Researcher: The target is bacterial holo-[acyl-carrier-protein] synthase: MIHGIGIDMVAVSRMRDNIDQYGNNFASKILNDHELKEYESVSSPAHYLAKHFAAKEALTKALGTGFRDGISLKNISIHHETSGQPRIVCDGKTREIMSSIGIVSCHLSLSDEKDYAYACVVLEKTHAAGH

The starting antibody Fv, numbered sequentially along each chain: VH: QVQLQESGPGLVKPSETLSLTCTVSGSSLNSYGVHWVRQPPGKGLEGLGVIRASGNRYYNSALMSRVTISKDNSKSQVSLKMSSLTAADTAVYYCARFNLGRGEAVWGQGTTVTVSS VL: DIQMTQSPSSLSASLGDRVTISCSASQGIYDFLNWYQQKPDGTVKLLIYYSDNRFSGVPSRFSGSGSGTDYTLTISSLQPEDIATYYCQQDFFSDWTFGGGTKLEIK

Structure prediction before any mutation:
Amino acid sequence: MIHGIGIDMVAVSRMRDNIDQYGNNFASKILNDHELKEYESVSSPAHYLAKHFAAKEALTKALGTGFRDGISLKNISIHHETSGQPRIVCDGKTREIMSSIGIVSCHLSLSDEKDYAYACVVLEKTHAAGH
Amino acid sequence: QVQLQESGPGLVKPSETLSLTCTVSGSSLNSYGVHWVRQPPGKGLEGLGVIRASGNRYYNSALMSRVTISKDNSKSQVSLKMSSLTAADTAVYYCARFNLGRGEAVWGQGTTVTVSS
Amino acid sequence: DIQMTQSPSSLSASLGDRVTISCSASQGIYDFLNWYQQKPDGTVKLLIYYSDNRFSGVPSRFSGSGSGTDYTLTISSLQPEDIATYYCQQDFFSDWTFGGGTKLEIK
């Protein structure tokens, strides 16, 4: 049963402009420590940030919460399978909230072009048999 | 050190176009963006828009049909043009430039614009 | 457009008091929230950026906190020179949106 769908699109130039304006402080507001380590070696920092930000935003839209009640950019991570397929990994308060509402599956699709990154998240939940 | 100075007419008639200039010294316009902000008498600060180092422009959505921001790198100048002026456009106009990665946050001293017939 | 709601609109406090000013955004702004001080002569200065980073040269009695949509500026011990109007401002969507301001007076 689908709980929600979230879609987000991020202009790469907005990420580039903010990297230029704020330096390392900008990336550290979006990325957790694991992602920051990866970020240091990517060929396009602006595309990396755009994809990760779009994915995290799409997740909060699919949840219907936004970044509230302990759901933060830092407790959402974008990981890649050995195939290269991206997936979302949540921890902390975000994981607790997702579990409490019965989310059992999170599907992520990412795409980017020269100018934009796009993310789509679909959340599935159980039928709440104990209602 | 970075300094900004606004310049332009102090008195403008309704329906005319306002043209202001922000002169930037001590830093290249290719490095960081410049914001325009205004403050009507007795009221709060209102952002008008920004031109980024990339040349990308972002405007206040309520004003975007009337506002154009441009830059001239060779003169180290950023311009604000605002068309179709009314008395509600009377304000102090500031330019501002931030480079927080280098600990810089600079406002111009502001220029007063009065829109009156 | 993101609306920034600031409260209170004015505040009167005694020297040495702890002062708290609140700012709320109409949607999440991802800690891209700045605080400014405008002195009575019109001079505007940055106090706090990225929600909780004190700008260089700002006294340690100023601090910021918050996340998501709700942010706070705190003055831990009010000084005479803190008479000013304070503005919050979002900086996520490339053009700046300001709160309505909080005029701070010392009684």

Modeller: Every structure and binding effect described here is computed, not measured.

Researcher: What happens with VH Y58I and G101K?

Modeller: The variant ranks lower than the start. VH Y58 in CDR-H2 only grazes target S13, R14 and D17, and VH G101 in CDR-H3 grazes target Q21 and Y22. The variant has no reliable pose, so contacts cannot explain the drop.

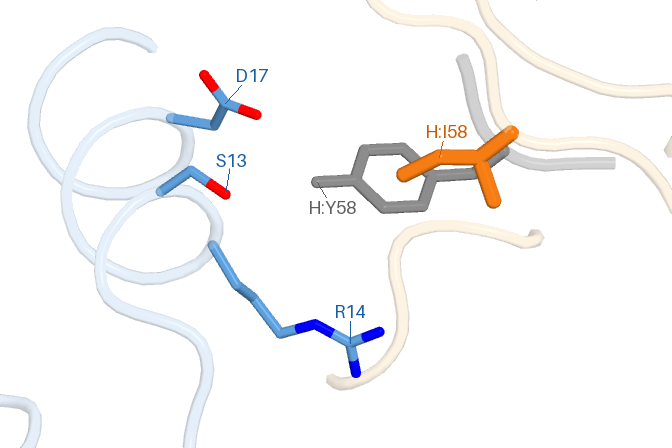
VH Y58I overlaid on the earlier pose near target S13, R14 and D17, with the old side chain gray, the new one orange and target residues blue. Only one of the repeated predictions is pictured each time, with dashes for its possible hydrogen bonds; the text counts only contacts that most of the models share.

Researcher: And VH Y58F with VL D52Y?

Modeller: This also ranks lower, so the start remains the current lead. The mutations remove a hydroxyl from VH and a negative charge near target K29, but the pose is again too uncertain to interpret.

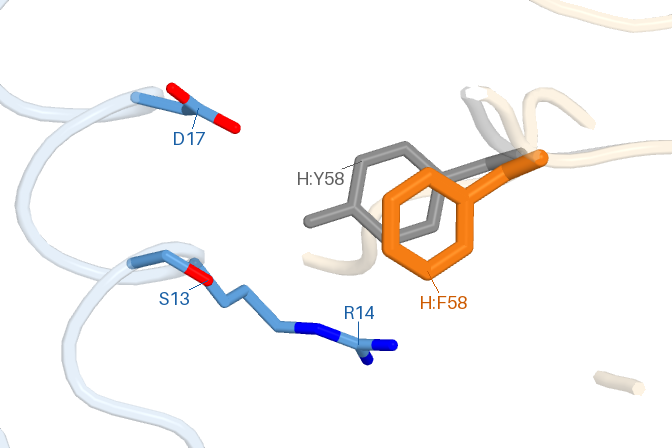
VH Y58F overlaid on the earlier pose, with target S13, R14 and D17.

Researcher: How about VH L100I with VL Y50V and F92L?

Modeller: That is expected to be a much stronger binder and becomes the current lead. VH I100 keeps the backbone hydrogen bond to target Q21 and the packing against Y22. VL V50 in CDR-L2 still touches target Y22 and K29 but gives up N25 and a hydrogen bond, while VL L92 leaves target F53. The pose shifts, and VH R52 and Y58 gain hydrogen bonds to target D17. Smaller side chains may let the Fv settle better, though no single mutation can be credited.

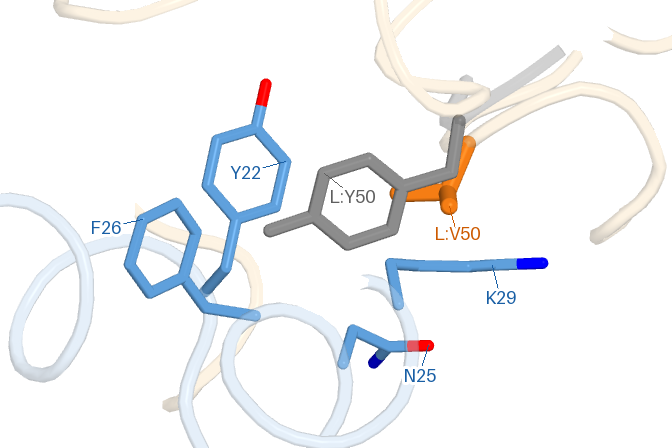
VL Y50V beside target Y22, N25, F26 and K29.

Researcher: What do VL D31H and F93S do?

Modeller: They rank far below the current lead. Histidine in CDR-L1 still touches target K29 but loses the aspartate's salt bridge. Serine in CDR-L3 abandons the phenylalanine's packing against target R14, M15 and F53. Both losses plausibly matter, even though VL D52 picks up a salt bridge to that lysine.

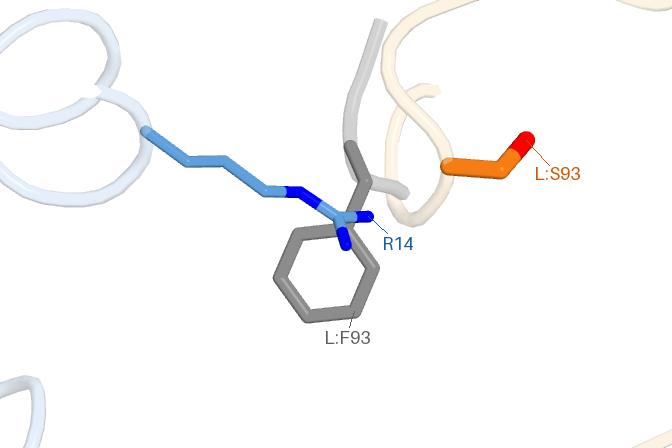
VL F93S near target R14, with the old binder overlaid on the new pose.

Researcher: What about VH F98D and VL F93E?

Modeller: A much weaker binder is expected, with no trustworthy pose. In the current lead, VH F98 rests on target Q21 and Y22, and VL F93 on target R14, M15 and F53. Replacing both rings with acids probably sacrifices packing and makes these positions costly to bury.

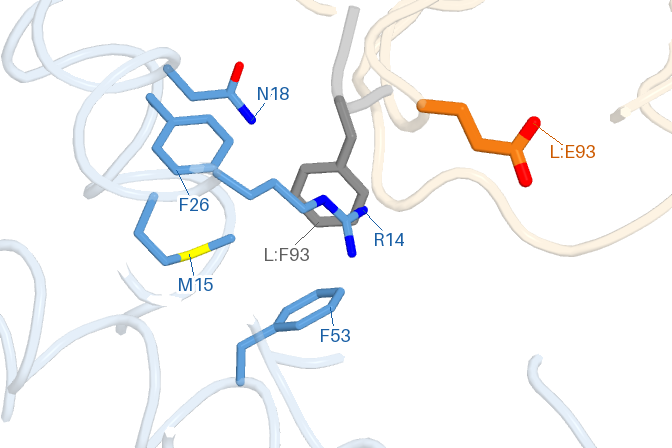
VL F93E with target R14, M15, N18, F26 and F53.

Researcher: And VH G101S with VL G28W?

Modeller: This pair ranks higher and is carried forward. VH S101 keeps the backbone bond to target Q21 and adds a hydrogen bond to the backbone of D20. In CDR-L1, where glycine made no lasting contact, VL W28 lies against target loop residue F67. Either addition could account for the gain.

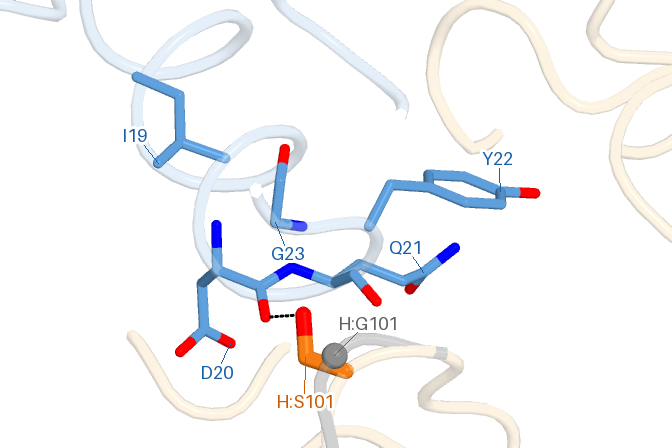
VH G101S alongside target D20, Q21 and Y22.

Researcher: Suppose we add VH H35R with VL F32L and N53R?

Modeller: The ranking is about level, so the current lead stays. From marginal contacts, VH R35 gains a hydrogen bond to target Q21 and VL R53 one to target N25. However, VL R53 sits near the like charge of target K29, and VL L32 loses that lysine while keeping target Y22 and F26. Gains and costs may cancel.

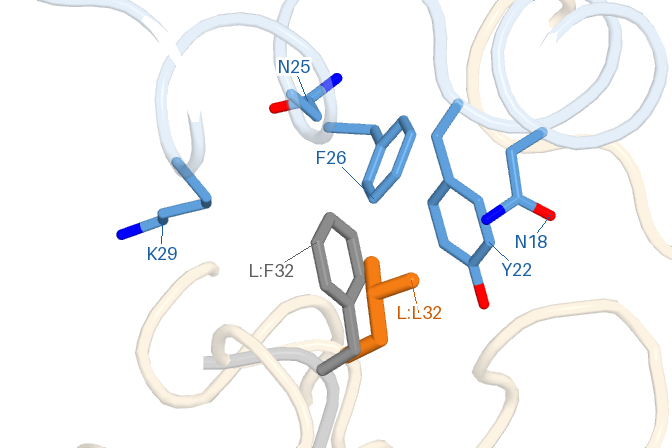
VL F32L with target Y22, F26 and K29.

Researcher: How do VH A53I and VL F93W fare?

Modeller: The result is expected to be a stronger binder and takes over as the current lead. Unlike the alanine, VH I53 engages the target, packing against D20 with a backbone hydrogen bond to D17. VL W93 loses a backbone bond to target R14, but its larger ring adds N18 and F26 to the R14, M15 and F53 contacts. Fuller coverage of this partly hydrophobic patch may help. VH N56 and N99 also gain hydrogen bonds to target S13 and D20, respectively.

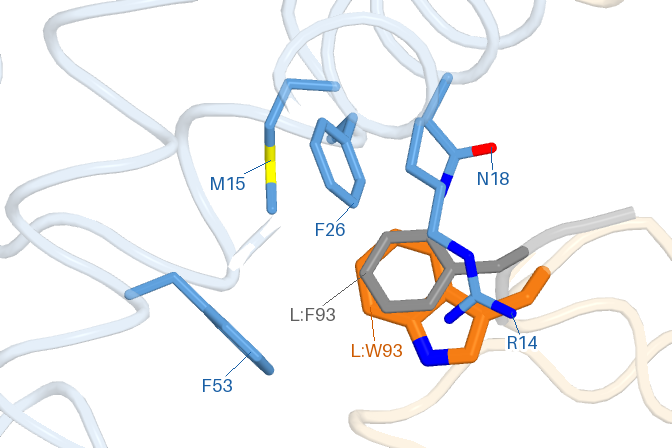
VL F93W against target R14, M15, N18, F26 and F53.

Researcher: What comes of VH S54R and N56T?

Modeller: They rank about the same as the current lead and are not kept. VH R54 trades the serine's hydrogen bonds to target D17 for a salt bridge with D20, close to the like-charged R16. VH T56 loses the bond to target S13. It looks like an even exchange.

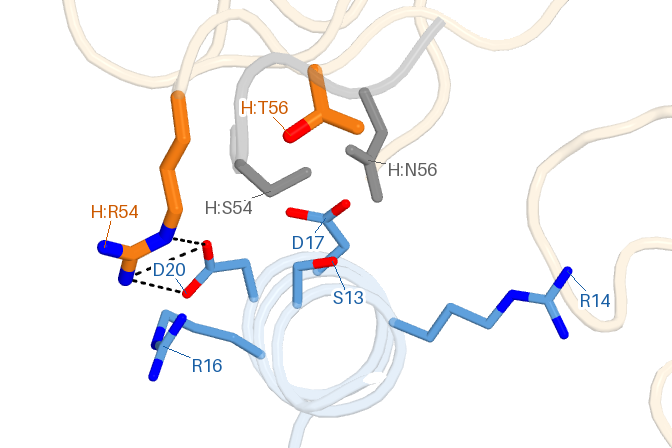
VH S54R and N56T near target S13, R16, D17 and D20.

Researcher: And VH S54R with VH R57L and F98I?

Modeller: Again the ranking barely moves, and the current lead stands. VH R54 makes the same trade, and VH position 57 has no stable target contact either way. VH I98 replaces ring packing on target Q21 and Y22 with a backbone bond to Q21, so that ring seems dispensable in this combination.

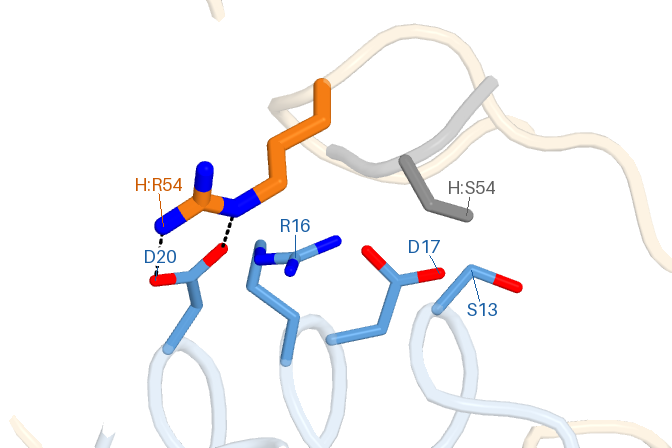
VH S54R with target S13, R16, D17 and D20.

Researcher: What about VH F98V and I100K with VL Y30F?

Modeller: That variant ranks lower. VH V98 behaves like the isoleucine, and VH K100 preserves the contacts with target Q21 and Y22. VL F30 still nestles against target F53, F67 and L73, but without the hydroxyl it cannot hydrogen-bond to E57. That is a plausible cost, although nothing isolates it.

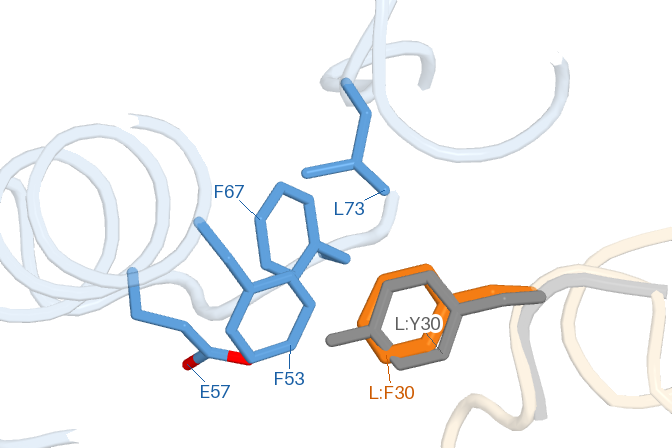
VL Y30F among target F53, E57, F67 and L73.

Researcher: And VH S54R paired with VL D31G?

Modeller: This one is expected to be a weaker binder. VH R54 again pairs with target D20, while glycine removes both the packing and the salt bridge of VL D31 with target K29. Since the other S54R variants hold level, the missing aspartate is the likelier cause.

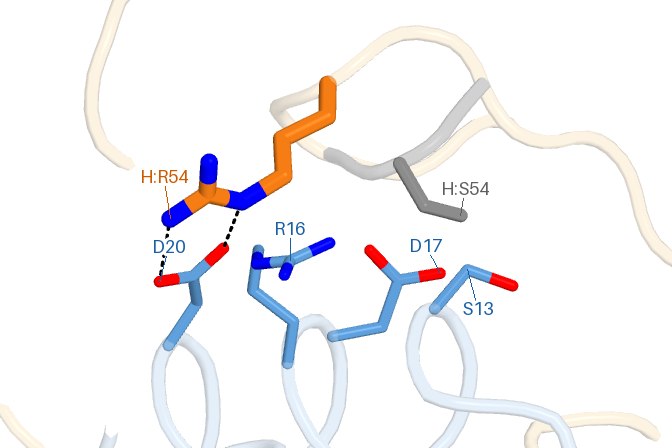
VH S54R next to target S13, R16, D17 and D20.

Researcher: How does VH S54I, N56G and I100H compare?

Modeller: It ranks much lower. VH I54 and G56 give up the hydrogen bonds to target D17 and S13, with no salt bridge in return. VH H100 retains the isoleucine's contacts and adds a bond to target N25, apparently too little to offset the stripped CDR-H2.

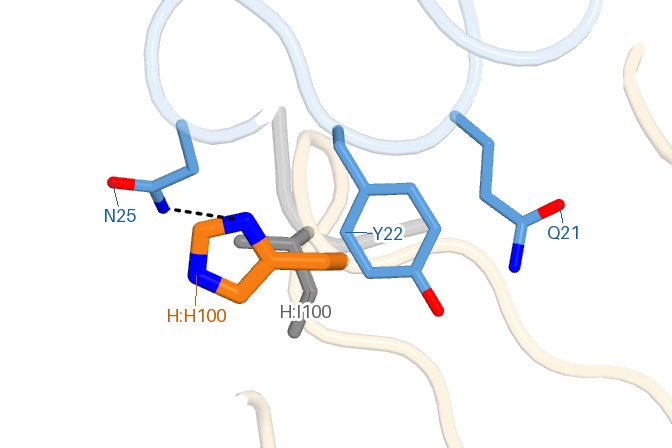
VH I100H with target Q21, Y22 and N25.

Researcher: What happens with VL Y30D and D31N?

Modeller: Expect a far weaker binder. VL D30 only brushes target K29 and K74, forfeiting the tyrosine's packing on F53, F67 and L73 and its bond to E57. Neutral VL N31 no longer holds target K29. Moving the acid one position along does not seem to replace either interaction.

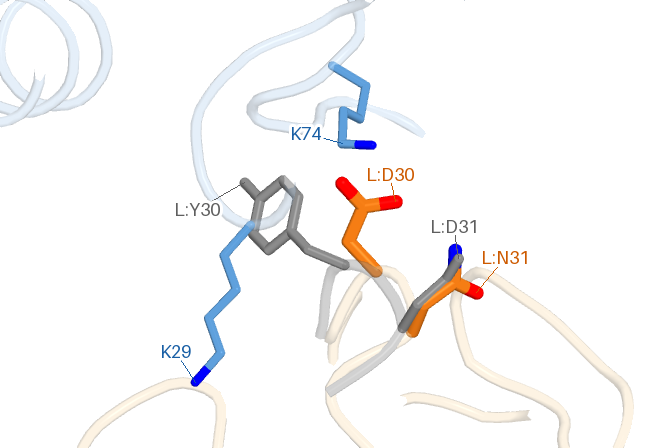
VL Y30D and D31N near target K29 and K74, with the old binder overlaid on the new pose.

Researcher: And VL Y49H with D91N?

Modeller: Together they rank far lower. Framework residue VL Y49 only skims target N25, and histidine loses that touch. VL N91 in CDR-L3 still hydrogen-bonds to target Y22 but lacks the aspartate's packing there and its bond to Q21. The carboxylate may matter, though these modest changes do not fully explain so large a drop.

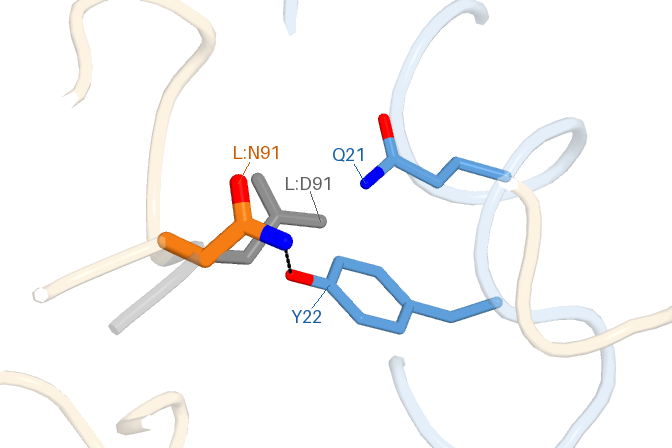
VL D91N beside target Q21 and Y22.

Researcher: What about VL W28G, F32P and W93R?

Modeller: The ranking falls sharply, and the pose shifts. VL G28 loses target F67 and R68, while VL P32 keeps target Y22 and F26 but swaps K29 for N18. VL R93 bonds to target S13 and retains only R14 from the tryptophan's broad patch. Removing three aromatic side chains probably costs too much packing.

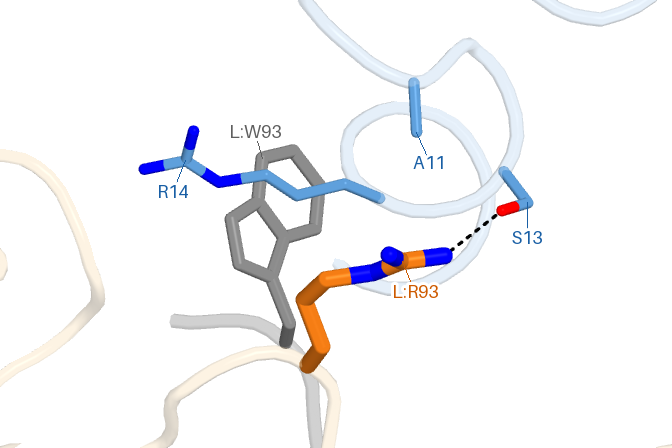
VL W93R near target A11, S13 and R14, with the old binder overlaid on the new pose.

Researcher: And VH R52Y with I100Y?

Modeller: That too is expected to be a much weaker binder. VH Y52 reproduces the arginine's contacts with target D17 and Q21, and VH Y100 keeps the isoleucine's while also packing on target Q21. The direct contacts therefore explain little. Lost positive charge near target D17 or crowding could contribute, as VH F98 comes away from target Q21 and Y22.

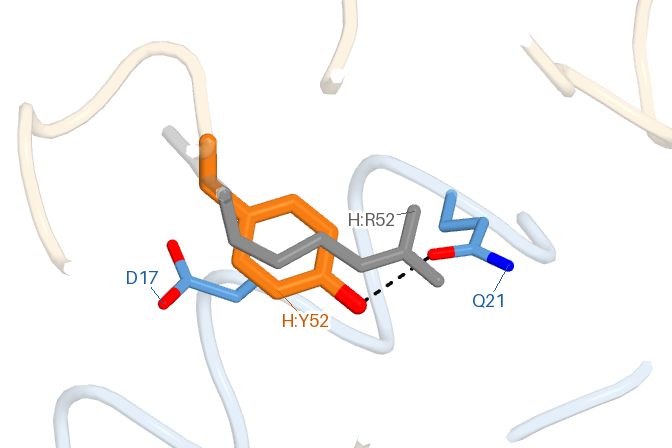
VH R52Y with target D17 and Q21.

Researcher: Which design is best overall?

Modeller: The current lead, carrying VH A53I, L100I and G101S with VL G28W, Y50V, F92L and F93W. It ranks far above the start, and its predicted interface is confident.

Its sequence is: VH: QVQLQESGPGLVKPSETLSLTCTVSGSSLNSYGVHWVRQPPGKGLEGLGVIRISGNRYYNSALMSRVTISKDNSKSQVSLKMSSLTAADTAVYYCARFNISRGEAVWGQGTTVTVSS VL: DIQMTQSPSSLSASLGDRVTISCSASQWIYDFLNWYQQKPDGTVKLLIYVSDNRFSGVPSRFSGSGSGTDYTLTISSLQPEDIATYYCQQDLWSDWTFGGGTKLEIK

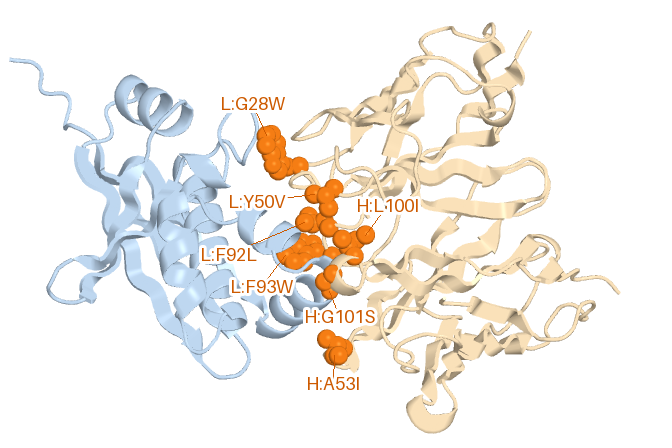
The final complex, with the target pale blue, the binder pale orange and side chains that differ from the start as orange spheres.

Researcher: So what does this target want from a binder?

Modeller: The predictions favor aromatic packing from VL: W93 over target M15, F26 and F53, W28 on target F67, and Y30 among target F53, F67 and L73 with its hydroxyl reaching E57. They also favor acids at VL 31, for target K29, and VL 91, for target Q21 and Y22.

On VH, they favor polar CDR-H2 side chains, R52, S54, N56 and Y58, along the target helix from S13 to Q21, with I53 against D20. Arginine at VH 54 is tolerated without a net gain. In CDR-H3, I100 and S101 hold target Q21 through their backbones.

The changes to avoid are small or charged residues at VL 93, losing the tyrosine at VL 30 or either acid, stripping the CDR-H2 hydrogen bonds, and lysine or rings at VH 100. Because every variant combines mutations, these preferences remain inferences.